Supplementary Note: Sequence variation in a nanobody modelled against a Caldanaerobius phosphotransferase

The target was phosphoenolpyruvate–glycerone phosphotransferase from Caldanaerobius, possibly one domain of it. The chosen site posed a mixed chemical problem. Two helical stretches offered hydrophobic side chains, with Leu20 and Met24 on one and Val103, Ala104, Leu107 and Ile111 on the other. Charged groups lay among and beside them: the acids Glu108 and Asp117, and the base Arg112. Tyr128 and Val132, near the end of the chain, formed a further edge. A binder therefore had to cover a greasy surface without leaving charges poorly matched. The binder was a nanobody, a single antibody domain that reads its target through three loops, CDR1, CDR2 and CDR3.

No structure or outcome here was measured: each effect on binding is a computed judgement, drawn from how a structure prediction model rated the interface.

Target sequence: MVNIVLVSHSKKMAEGLQDLLYDMVKDSVRVVAVGGLEGDSLGTDAGRILNAIEEVYTDDGVVVITDLGSAVVSAQMAINMIEDEKKRNNVRIADCPFLEGAVAAVLEASIRGKIEDVLNAAQQARDYGKIV

Starting nanobody sequence: QVQLVESGGGLVQPGGRLRLSCAASGFTSGIQMVQWYRQSPGTERELVAAIMIGSGSSDYGDSVKGRFTISRDNAKTTVYLEMNSLKPEDTATYYCSAYEGVERYWGRGTQVTVSS

Predicted complex (target, then binder):
């Protein structure tokens, strides 16, 4: 099962999305929220991201989804800190909107999608409109 | 309002086949996943099949794997369940369910009866 790590500058934002995704798929996909610094300070921390990746890692892989482009830097730093090359290559950052991408990713993962399928689903969320 | 309308249910003999349809309308951003569930009297709803509308990726319950096929039309507004090699155990009300974002919608169901 591909698992999801949510990275946001805001702890509350990441946890809110985690709650929303849990309501959708329950325990079928593990979703871990990472965000903020000490207390309620805004920011991202590569060490915390790495810990979250390690917590949910399986050989099916992990998809990391970020709120803003600056969080990608921290996520990539966390991935680069993974010593095991096989594991490092199985952790991928999706280039997608935070909310819409995470919804699409978790749905694809919930039907046992492979990491490339989960990444593609997340990235395709760029095309979702909200006004019909 | 999102609406899901199932059709194609009926009475068939064991070994027969049916094709169920689920037509979706009233969505705003588009349906992302469609699932088929079934329920026999006195049991809980059982997931039969699921399809991601965008990618076409699909998955099946163990009891129907190899016999049922889920698919979608090119317009991505109708999802089909092709049911082959039907058994009496497949007798149930079949429900279509869909996700639009985080919102989940249900159809009213269609009856499938497999009996000699």
């Amino acid at each position: 099962m591909v698992n999801i790590v949510l990275v946001s500058h805001s702890k509350k934002m990441a946890e809110g999305l985690q709650d929303l995704l849990y309501d959708m798929v329950k325990d079928s996909v593990r979703v871990v929220a990472v965000g903020g610094l000490e207390g309620d300070s805004l920011g991202t921390d590569a060490g915390r991201i790495l810990n979250a990746i390690e917590e949910v890692y399986t050989d099916d892989g992990v998809v990391v989804i970020t709120d803003l482009g600056s969080a990608v830097v921290s996520a990539q730093m966390a991935i680069n800190m993974i010593e095991d090359e096989k594991k490092r290559n199985n952790v991928r950052i999706a280039d997608c909107p935070f909310l819409e991408g995470a919804v699409a990713a978790v749905l694809e993962a919930s039907i046992r999608g492979k990491i490339e399928d989960v990444l593609n689903a997340a990235q395709q969320a760029r095309d979702y409109g909200k006004i019909v | 309002q999102v609406q899901l309308v199932e059709s194609g249910g009926g009475l068939v003999q064991p070994g027969g086949r049916l094709r169920l349809s689920c037509a979706a309308s009233g969505f705003t951003s588009g349906i992302q996943m469609v699932q088929w569930y079934r329920q026999s009297p006195g049991t809980e709803r059982e997931l039969v099949a699921a399809i991601m509308i965008g990618s076409g990726s699909s998955d099946y319950g163990d009891s129907v794997k190899g016999r049922f096929t889920i698919s979608r039309d090119n317009a991505k507004t109708t999802v089909y369940l092709e049911m082959n090699s039907l058994k009496p155990e497949d007798t149930a009300t079949y429900y279509c369910s869909a996700y639009e974002g985080v919102e989940r919608y249900w159809g009213r169901g269609t009856q499938v009866t497999v009996s000699s």

Residues were numbered sequentially along each chain as shown, not by an antibody scheme. In the starting model, CDR1 placed Thr28 on target Val132, Gln32 on Leu107 and Tyr128, and Met33 on Leu107. In CDR2, Met52 covered Leu107, Glu108 and Ile111, Ser55 and Ser57 hydrogen-bonded to Glu108, and Asp59 lay against Ile111. In CDR3, Tyr99 packed against Met24 and Leu107 and hydrogen-bonded to the backbone of Met24, while Val102 covered Leu20 and Met24. Each variant below was compared with the best design so far, called the template; the starting nanobody was the first.

The first variant combined S29N in CDR1 with S55Y and S57G in CDR2. In the presence of these mutations, binding to the target was predicted to be diminished, and the template was kept. In the template, Ser29 had only grazed target Tyr128 and Gly129, whereas Ser55 and Ser57 had both hydrogen-bonded to Glu108. The model could not place the variant with confidence, so no new contacts could be read. Glycine has no side chain with which to replace the Ser57 bond, which may have contributed, but the three mutations were not separated.

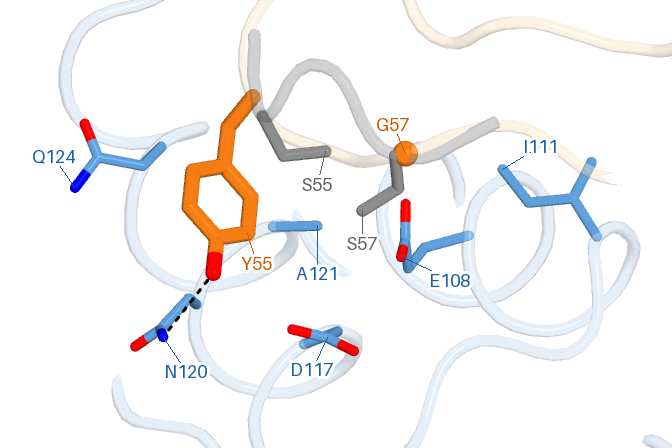
Close-up of S55Y and S57G, with the old side chains in gray, the new ones in orange and target residues Glu108, Ile111, Asp117, Asn120, Ala121 and Gln124 in blue. Dashes in these pictures mark polar contacts in a single prediction; the discussion ignores those that don't recur across predictions.

The next variant carried F27I in CDR1. Against the template, F27I likely tied on predicted binding, and it was not carried forward. Neither Phe27 nor Ile27 made a steady contact with the target, which probably explains the small effect of exchanging one hydrophobic side chain for another. Elsewhere, binder Asp59 gained a salt bridge with target Arg112, while Ser55 lost its hydrogen bond to Glu108.

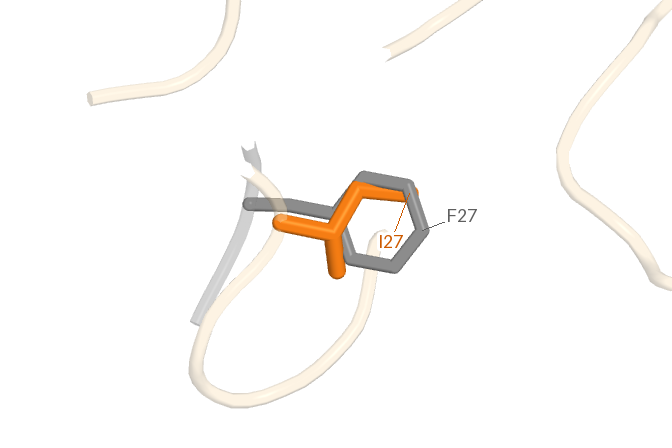
Close-up of F27I, where no target residue is close enough to be drawn.

The Q32G variant, a CDR1 change, was scored against the template. Its predicted binding was judged far worse, and the template stood. Gln32 had packed against target Leu107 and Tyr128. Glycine offers no side chain to cover either residue, a likely reason for the loss, although the variant's pose was too uncertain to show what replaced the contact.

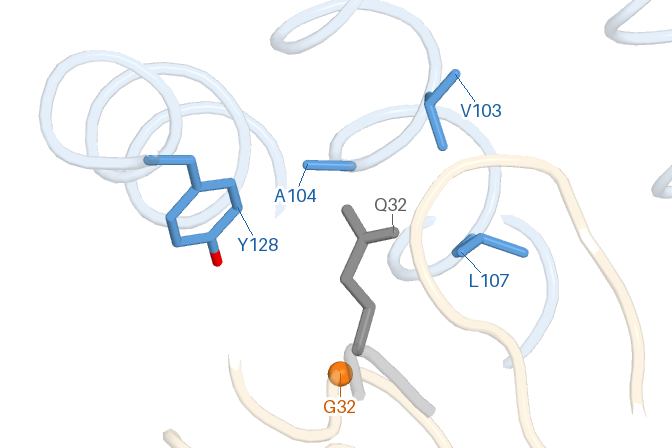
Close-up of Q32G, with target residues Val103, Ala104, Leu107 and Tyr128.

A single CDR2 mutation, D59T, followed. With D59T in place, the target was predicted to be engaged worse than by the template, which was retained. Asp59 had rested against target Ile111, and the variant yielded no reliable pose. Threonine removes a negative charge near the basic Arg112, with which Asp59 had formed a salt bridge in the F27I model. Loss of that possible charge pairing may therefore account for the result.

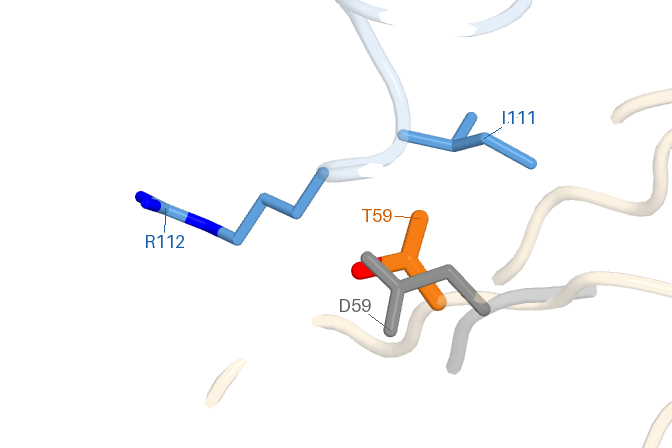
Close-up of D59T, with target residues Ile111 and Arg112.

S29E placed an acid in CDR1. The variant was scored, and the computed verdict was inconsequential; the template did not change. Ser29 had made only slight contact with target Tyr128 and Gly129, and Glu29 made no steady contact at all. With so little interaction at stake, the added charge probably had little to act on. Nearby, Phe27 came to pack against Val132 as Thr28 lost that same contact.

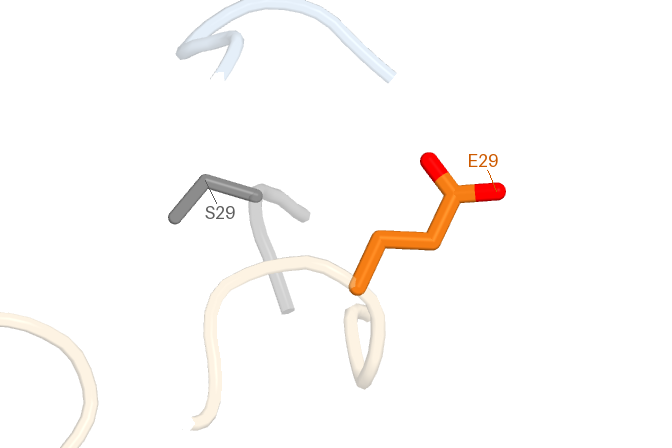
Close-up of S29E, with the old binder laid onto the new pose and no target residue close enough to be drawn.

One variant joined D59V in CDR2 to G101F and V102Y in CDR3. The set was evaluated for its effect on predicted binding, and the call was strongly unfavorable, so none of the three was carried forward. Asp59 had packed on target Ile111, Gly101 had lightly approached Met24 and Val103, and Val102 had covered Leu20 and Met24. The model gave no dependable arrangement for the variant. Two bulky aromatic rings may have been hard to fit into CDR3, but the loss of the acid at position 59 could equally have mattered.

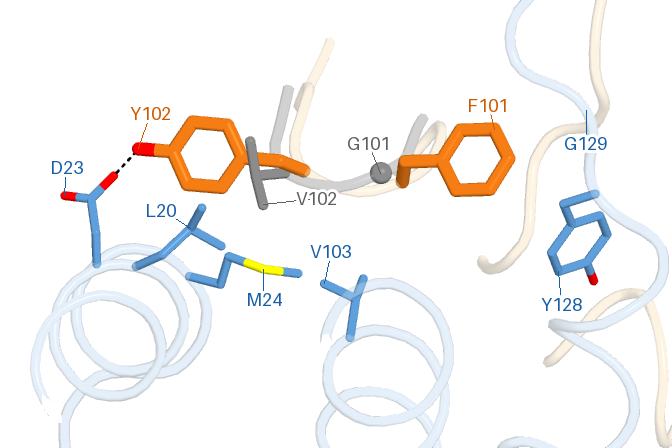
Close-up of V102Y and G101F, with target residues Leu20, Asp23, Met24, Val103, Tyr128 and Gly129.

S29L in CDR1, M52I in CDR2 and V102P in CDR3 were then tested together. In the presence of these mutations, predicted binding to the target appeared unaffected, and the template remained in use. Leu29 packed against target Gly129 and Lys130, where serine had made only slight contacts with Tyr128 and Gly129. Ile52 kept methionine's contacts with Leu107, Glu108 and Ile111, and Pro102 kept valine's contacts with Leu20 and Met24. This retention of nonpolar cover plausibly explains the tie. Asp59 also gained a salt bridge with Arg112, but binder Lys65 came close to that same positive charge, and Ser55 lost its bond to Glu108.

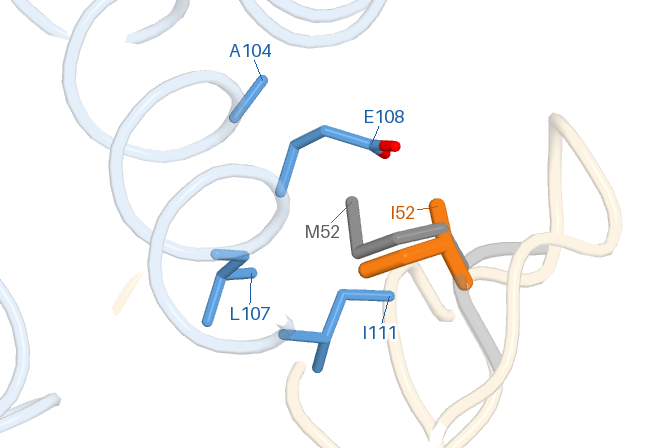
Close-up of M52I, with target residues Ala104, Leu107, Glu108 and Ile111.

Another triple variant paired G54S and S58T in CDR2 with Y99Q in CDR3. Against the template, the combination likely tied on predicted binding, and it was set aside. Residue 54 still brushed Gln124 and residue 58 still brushed Ile111. The larger change was at position 99: Tyr99 had packed on target Met24 and Leu107 and bonded to the backbone of Met24, whereas Gln99 touched the two residues only lightly. Contacts from Thr28 to Val132, Gln32 to Tyr128 and Met33 to Leu107 also disappeared. A new salt bridge between Asp59 and Arg112 may have offset some of this, but the contacts do not fully explain the tie.

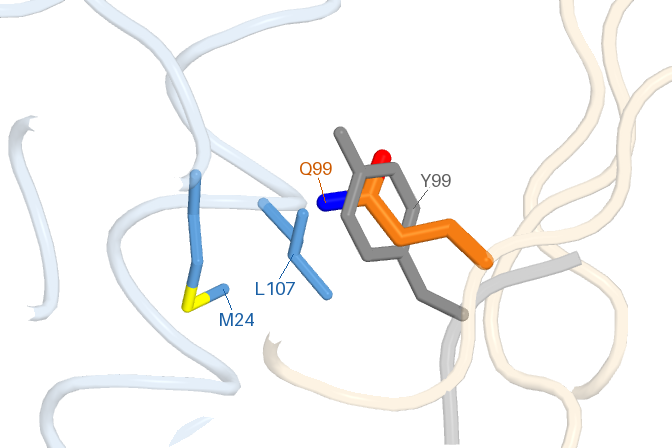
Close-up of Y99Q, with target residues Met24 and Leu107.

The S57R variant, in CDR2, was scored against the template. Its predicted binding was judged better, and it became the new template. Ser57 had made one hydrogen bond to target Glu108. Arg57 formed salt bridges with both Glu108 and Asp117, hydrogen-bonded to the backbones of Glu108 and Ile111, and packed on Ile111 and Asp117. A long, positively charged side chain suits a site with two acids, the likeliest reason for the gain. Asp59 also paired with Arg112, while Lys65 approached Arg112 unfavorably and the Ser55 bond to Glu108 was lost.

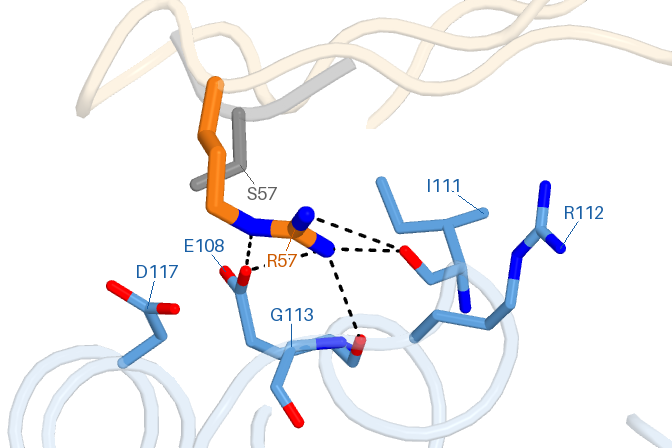
Close-up of S57R, with target residues Glu108, Ile111, Arg112, Gly113 and Asp117.

M33L in CDR1 was combined with M52N and G54E in CDR2. With these mutations in place, the target was predicted to be engaged better than by the template, and all three were carried forward. Met33 had packed on target Ile111; Leu33 reached both Ile111 and Leu107. Asn52 exchanged methionine's packing on Leu107, Glu108 and Ile111 for a hydrogen bond to Glu108. Glu54 lightly touched Gln124, where glycine had made no steady contact. Gln32 lost its packing on Tyr128 and Arg57 its bond to the backbone of Glu108, while Lys65 no longer crowded Arg112. The added hydrophobic contact from Leu33 may have helped, but no single mutation could be credited.

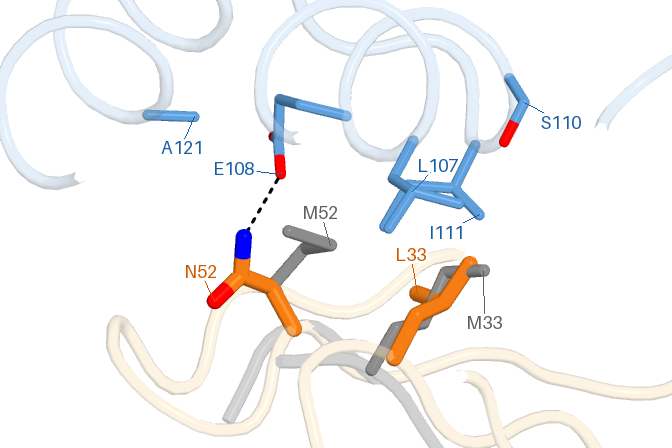
Close-up of M52N and M33L, with target residues Leu107, Glu108, Ser110, Ile111 and Ala121.

T28V, in CDR1, was the next mutation. The variant was scored, and the computed verdict was beneficial; Val28 entered the template. Val28 itself made no steady contact, whereas Thr28 had slightly touched target Val132. Instead, neighboring Phe27 now packed on Val132. This hydrophobic pairing may explain the gain, though the change in contacts was small.

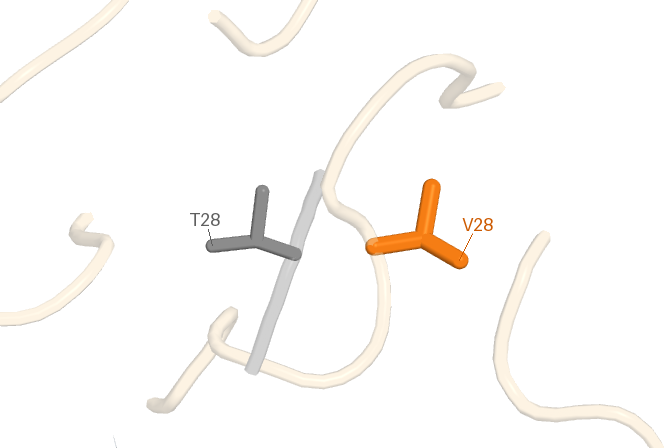
Close-up of T28V, with the old binder laid onto the new pose and no target residue close enough to be drawn.

E100P altered CDR3. The mutation was evaluated for its effect on predicted binding, and the call was strongly unfavorable, leaving the template as it was. Glu100 had made no steady contact with the target, and the variant had no trustworthy pose, so lost contacts at this position do not explain the result. Proline removes a negative charge and restricts the backbone; either change might have disturbed the loop.

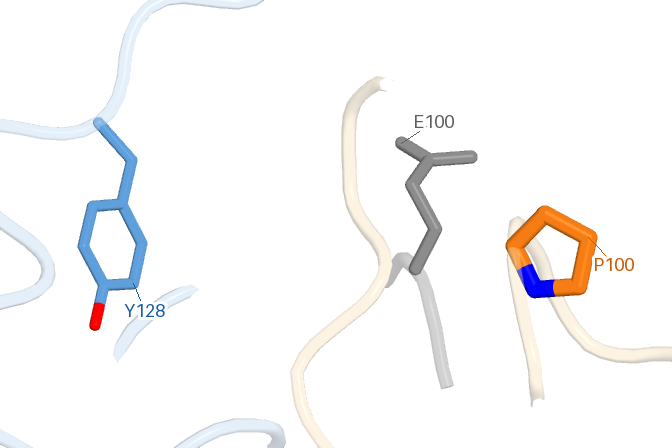
Close-up of E100P, with target residue Tyr128.

I31S made a hydrophobic CDR1 position small and polar. In the presence of I31S, predicted binding to the target appeared greatly diminished, and the mutation was dropped. Ile31 had not touched the target steadily, and no confident model of the variant was available. The contacts therefore leave the loss unexplained, although a hydrophobic side chain here might have supported the loop from within the binder.

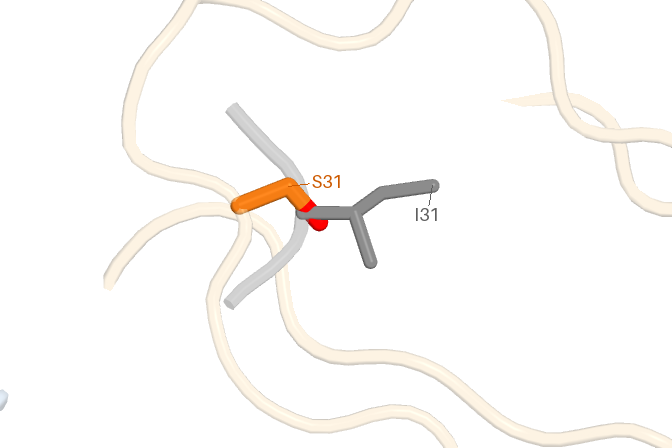
Close-up of I31S, where no target residue is close enough to be drawn.

L33F in CDR1 was tested with Y99F and G101S in CDR3. Against the template, the combination likely lost heavily on predicted binding, and the template was retained. Phe33 still packed on target Leu107 and Ile111, and Phe99 still packed on Met24 and Leu107. However, Phe99 lacked tyrosine's hydroxyl and no longer bonded to the backbone of Met24. Ser101 kept light contacts with Met24 and Val103 but not Leu107. Gln32 also lost its packing on Leu107, and Ala50 its packing on Ile111. The larger ring at position 33 may have displaced these neighbors, but the three effects were not separated.

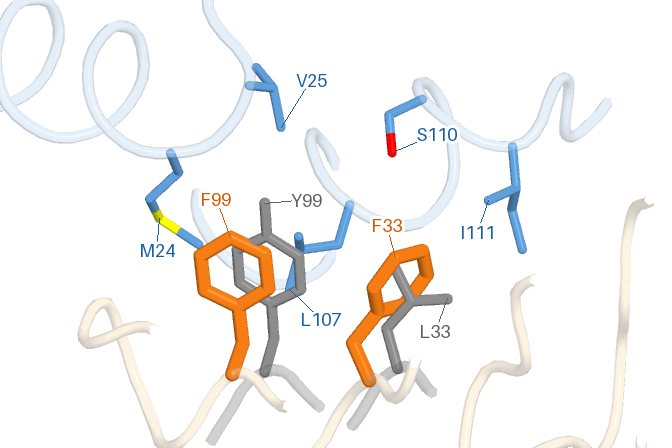
Close-up of L33F and Y99F, with target residues Met24, Val25, Leu107, Ser110 and Ile111.

The R57V variant, in CDR2, was scored against the template. Its predicted binding was judged far worse, and Arg57 was kept. Arg57 had formed salt bridges with target Glu108 and Asp117, packed on both and on Ile111, and hydrogen-bonded to the backbone of Ile111. Valine is uncharged and cannot replace the salt bridges, which probably accounts for much of the loss. The model found no convincing pose for the variant.

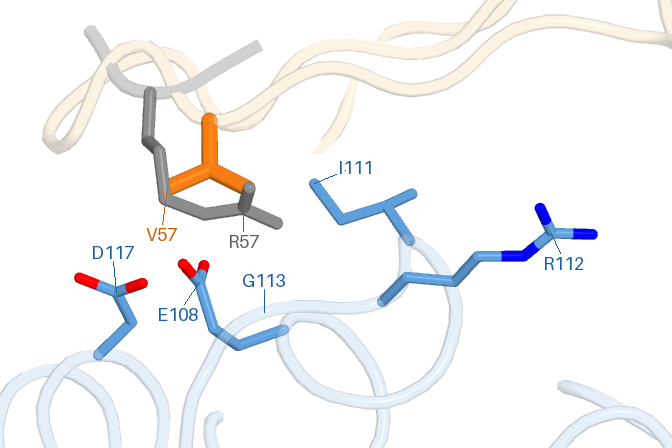
Close-up of R57V, with target residues Glu108, Ile111, Arg112, Gly113 and Asp117.

N52M restored the starting residue at this CDR2 position. With N52M in place, the target was predicted to be engaged better than by the template, and the variant became the new template. Asn52 had hydrogen-bonded to target Glu108; Met52 instead packed on Leu107, Glu108 and Ile111. The nonpolar side chain probably suited this largely hydrophobic surface better than the single polar contact did.

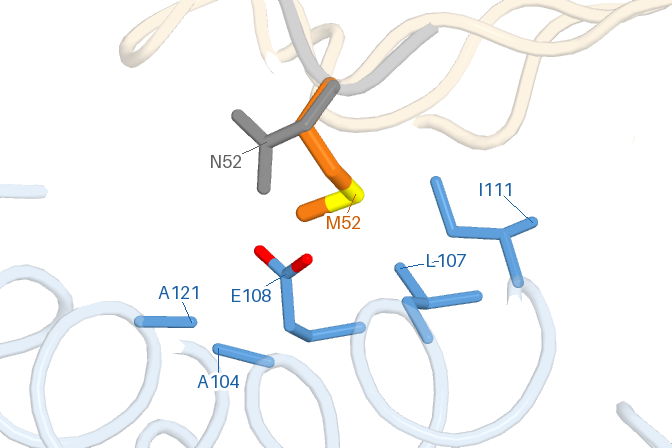
Close-up of N52M, with target residues Ala104, Leu107, Glu108, Ile111 and Ala121.

F27Y in CDR1, R57L in CDR2 and G101I in CDR3 were introduced together. The variant was scored, and the computed verdict was severely detrimental; the template was unchanged. Phe27 had packed on target Val132, Arg57 had paired with Glu108 and Asp117, and Gly101 had lightly touched Met24, Val103 and Leu107. The variant could not be placed reliably. Leucine, like valine, cannot supply arginine's positive charge, a likely contributor, although the other two mutations were also present.

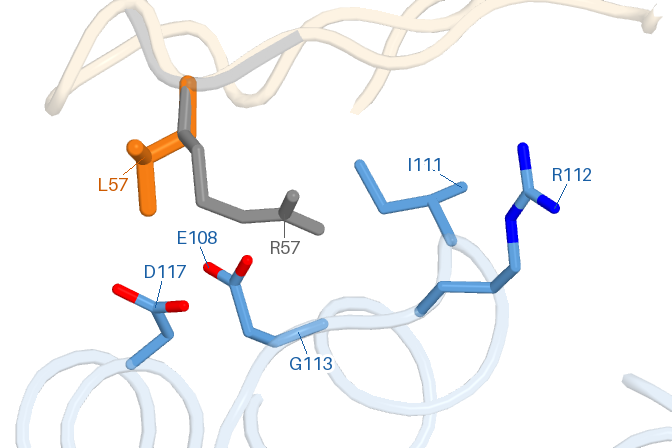
Close-up of R57L, with the variant laid onto the earlier design's pose and target residues Glu108, Ile111, Arg112, Gly113 and Asp117.

F27Y was also examined alone. It was evaluated for its effect on predicted binding to the target, and the call was neutral, so Phe27 stayed. Both Phe27 and Tyr27 packed on target Val132. Retention of an aromatic ring probably explains the tie, and the result suggests that F27Y was not the main cause of the triple variant's loss.

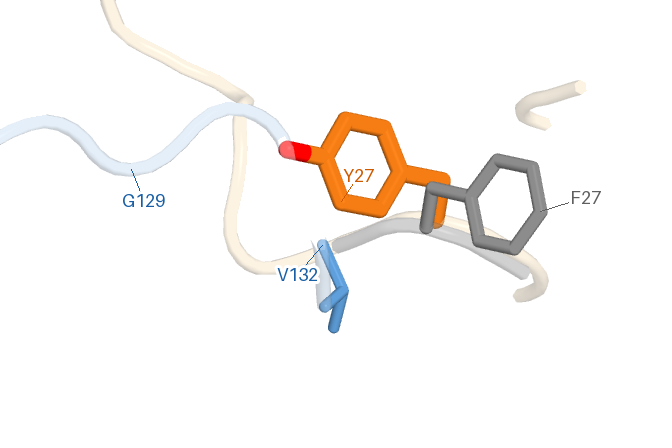
Close-up of F27Y, with target residues Gly129 and Val132.

The best design overall was therefore the N52M variant. It differed from the starting nanobody by T28V, M33L, G54E and S57R, with Met52 back in its original place, and was predicted to bind far better than the start.

Final nanobody sequence: QVQLVESGGGLVQPGGRLRLSCAASGFVSGIQLVQWYRQSPGTERELVAAIMIESGRSDYGDSVKGRFTISRDNAKTTVYLEMNSLKPEDTATYYCSAYEGVERYWGRGTQVTVSS

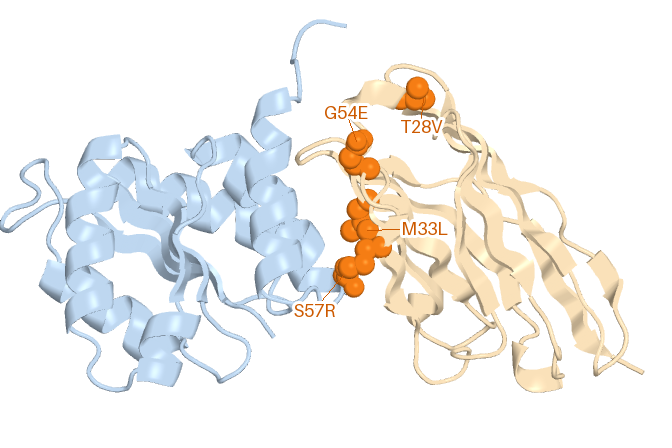
The whole final complex, with the target in pale blue, the binder in pale orange and the side chains that differ from the start shown as orange spheres.

The predictions favored a binder that joined hydrophobic cover to well-placed charge. Position 57 gave the clearest lesson: arginine, facing target Glu108 and Asp117, was preferred to serine and strongly preferred to valine, and the variants with glycine or leucine there also lost, though in combinations. Position 59 favored an acid, which could pair with Arg112; threonine was worse, and valine appeared only in a losing combination.

Over Leu107 and Ile111, position 52 favored a nonpolar side chain. Methionine was preferred to asparagine, and isoleucine was tolerated in a combination. Leucine at position 33 belonged to a favorable set, while phenylalanine belonged to a poor one, so neither effect was isolated. Gln32 merited keeping, at least over glycine. Near Leu20 and Met24, position 102 accepted valine or, in a combination, proline; tyrosine occurred only in a losing set. The need for Tyr99 remained uncertain, because its replacements fared differently in different combinations.

At the Val132 edge, Phe27 could be exchanged for tyrosine without predicted cost, and valine at position 28 was favored. Position 29 seemed permissive toward glutamate. The predictions advised against I31S and E100P even though neither original residue touched the target steadily: a position without contacts was not necessarily free to change.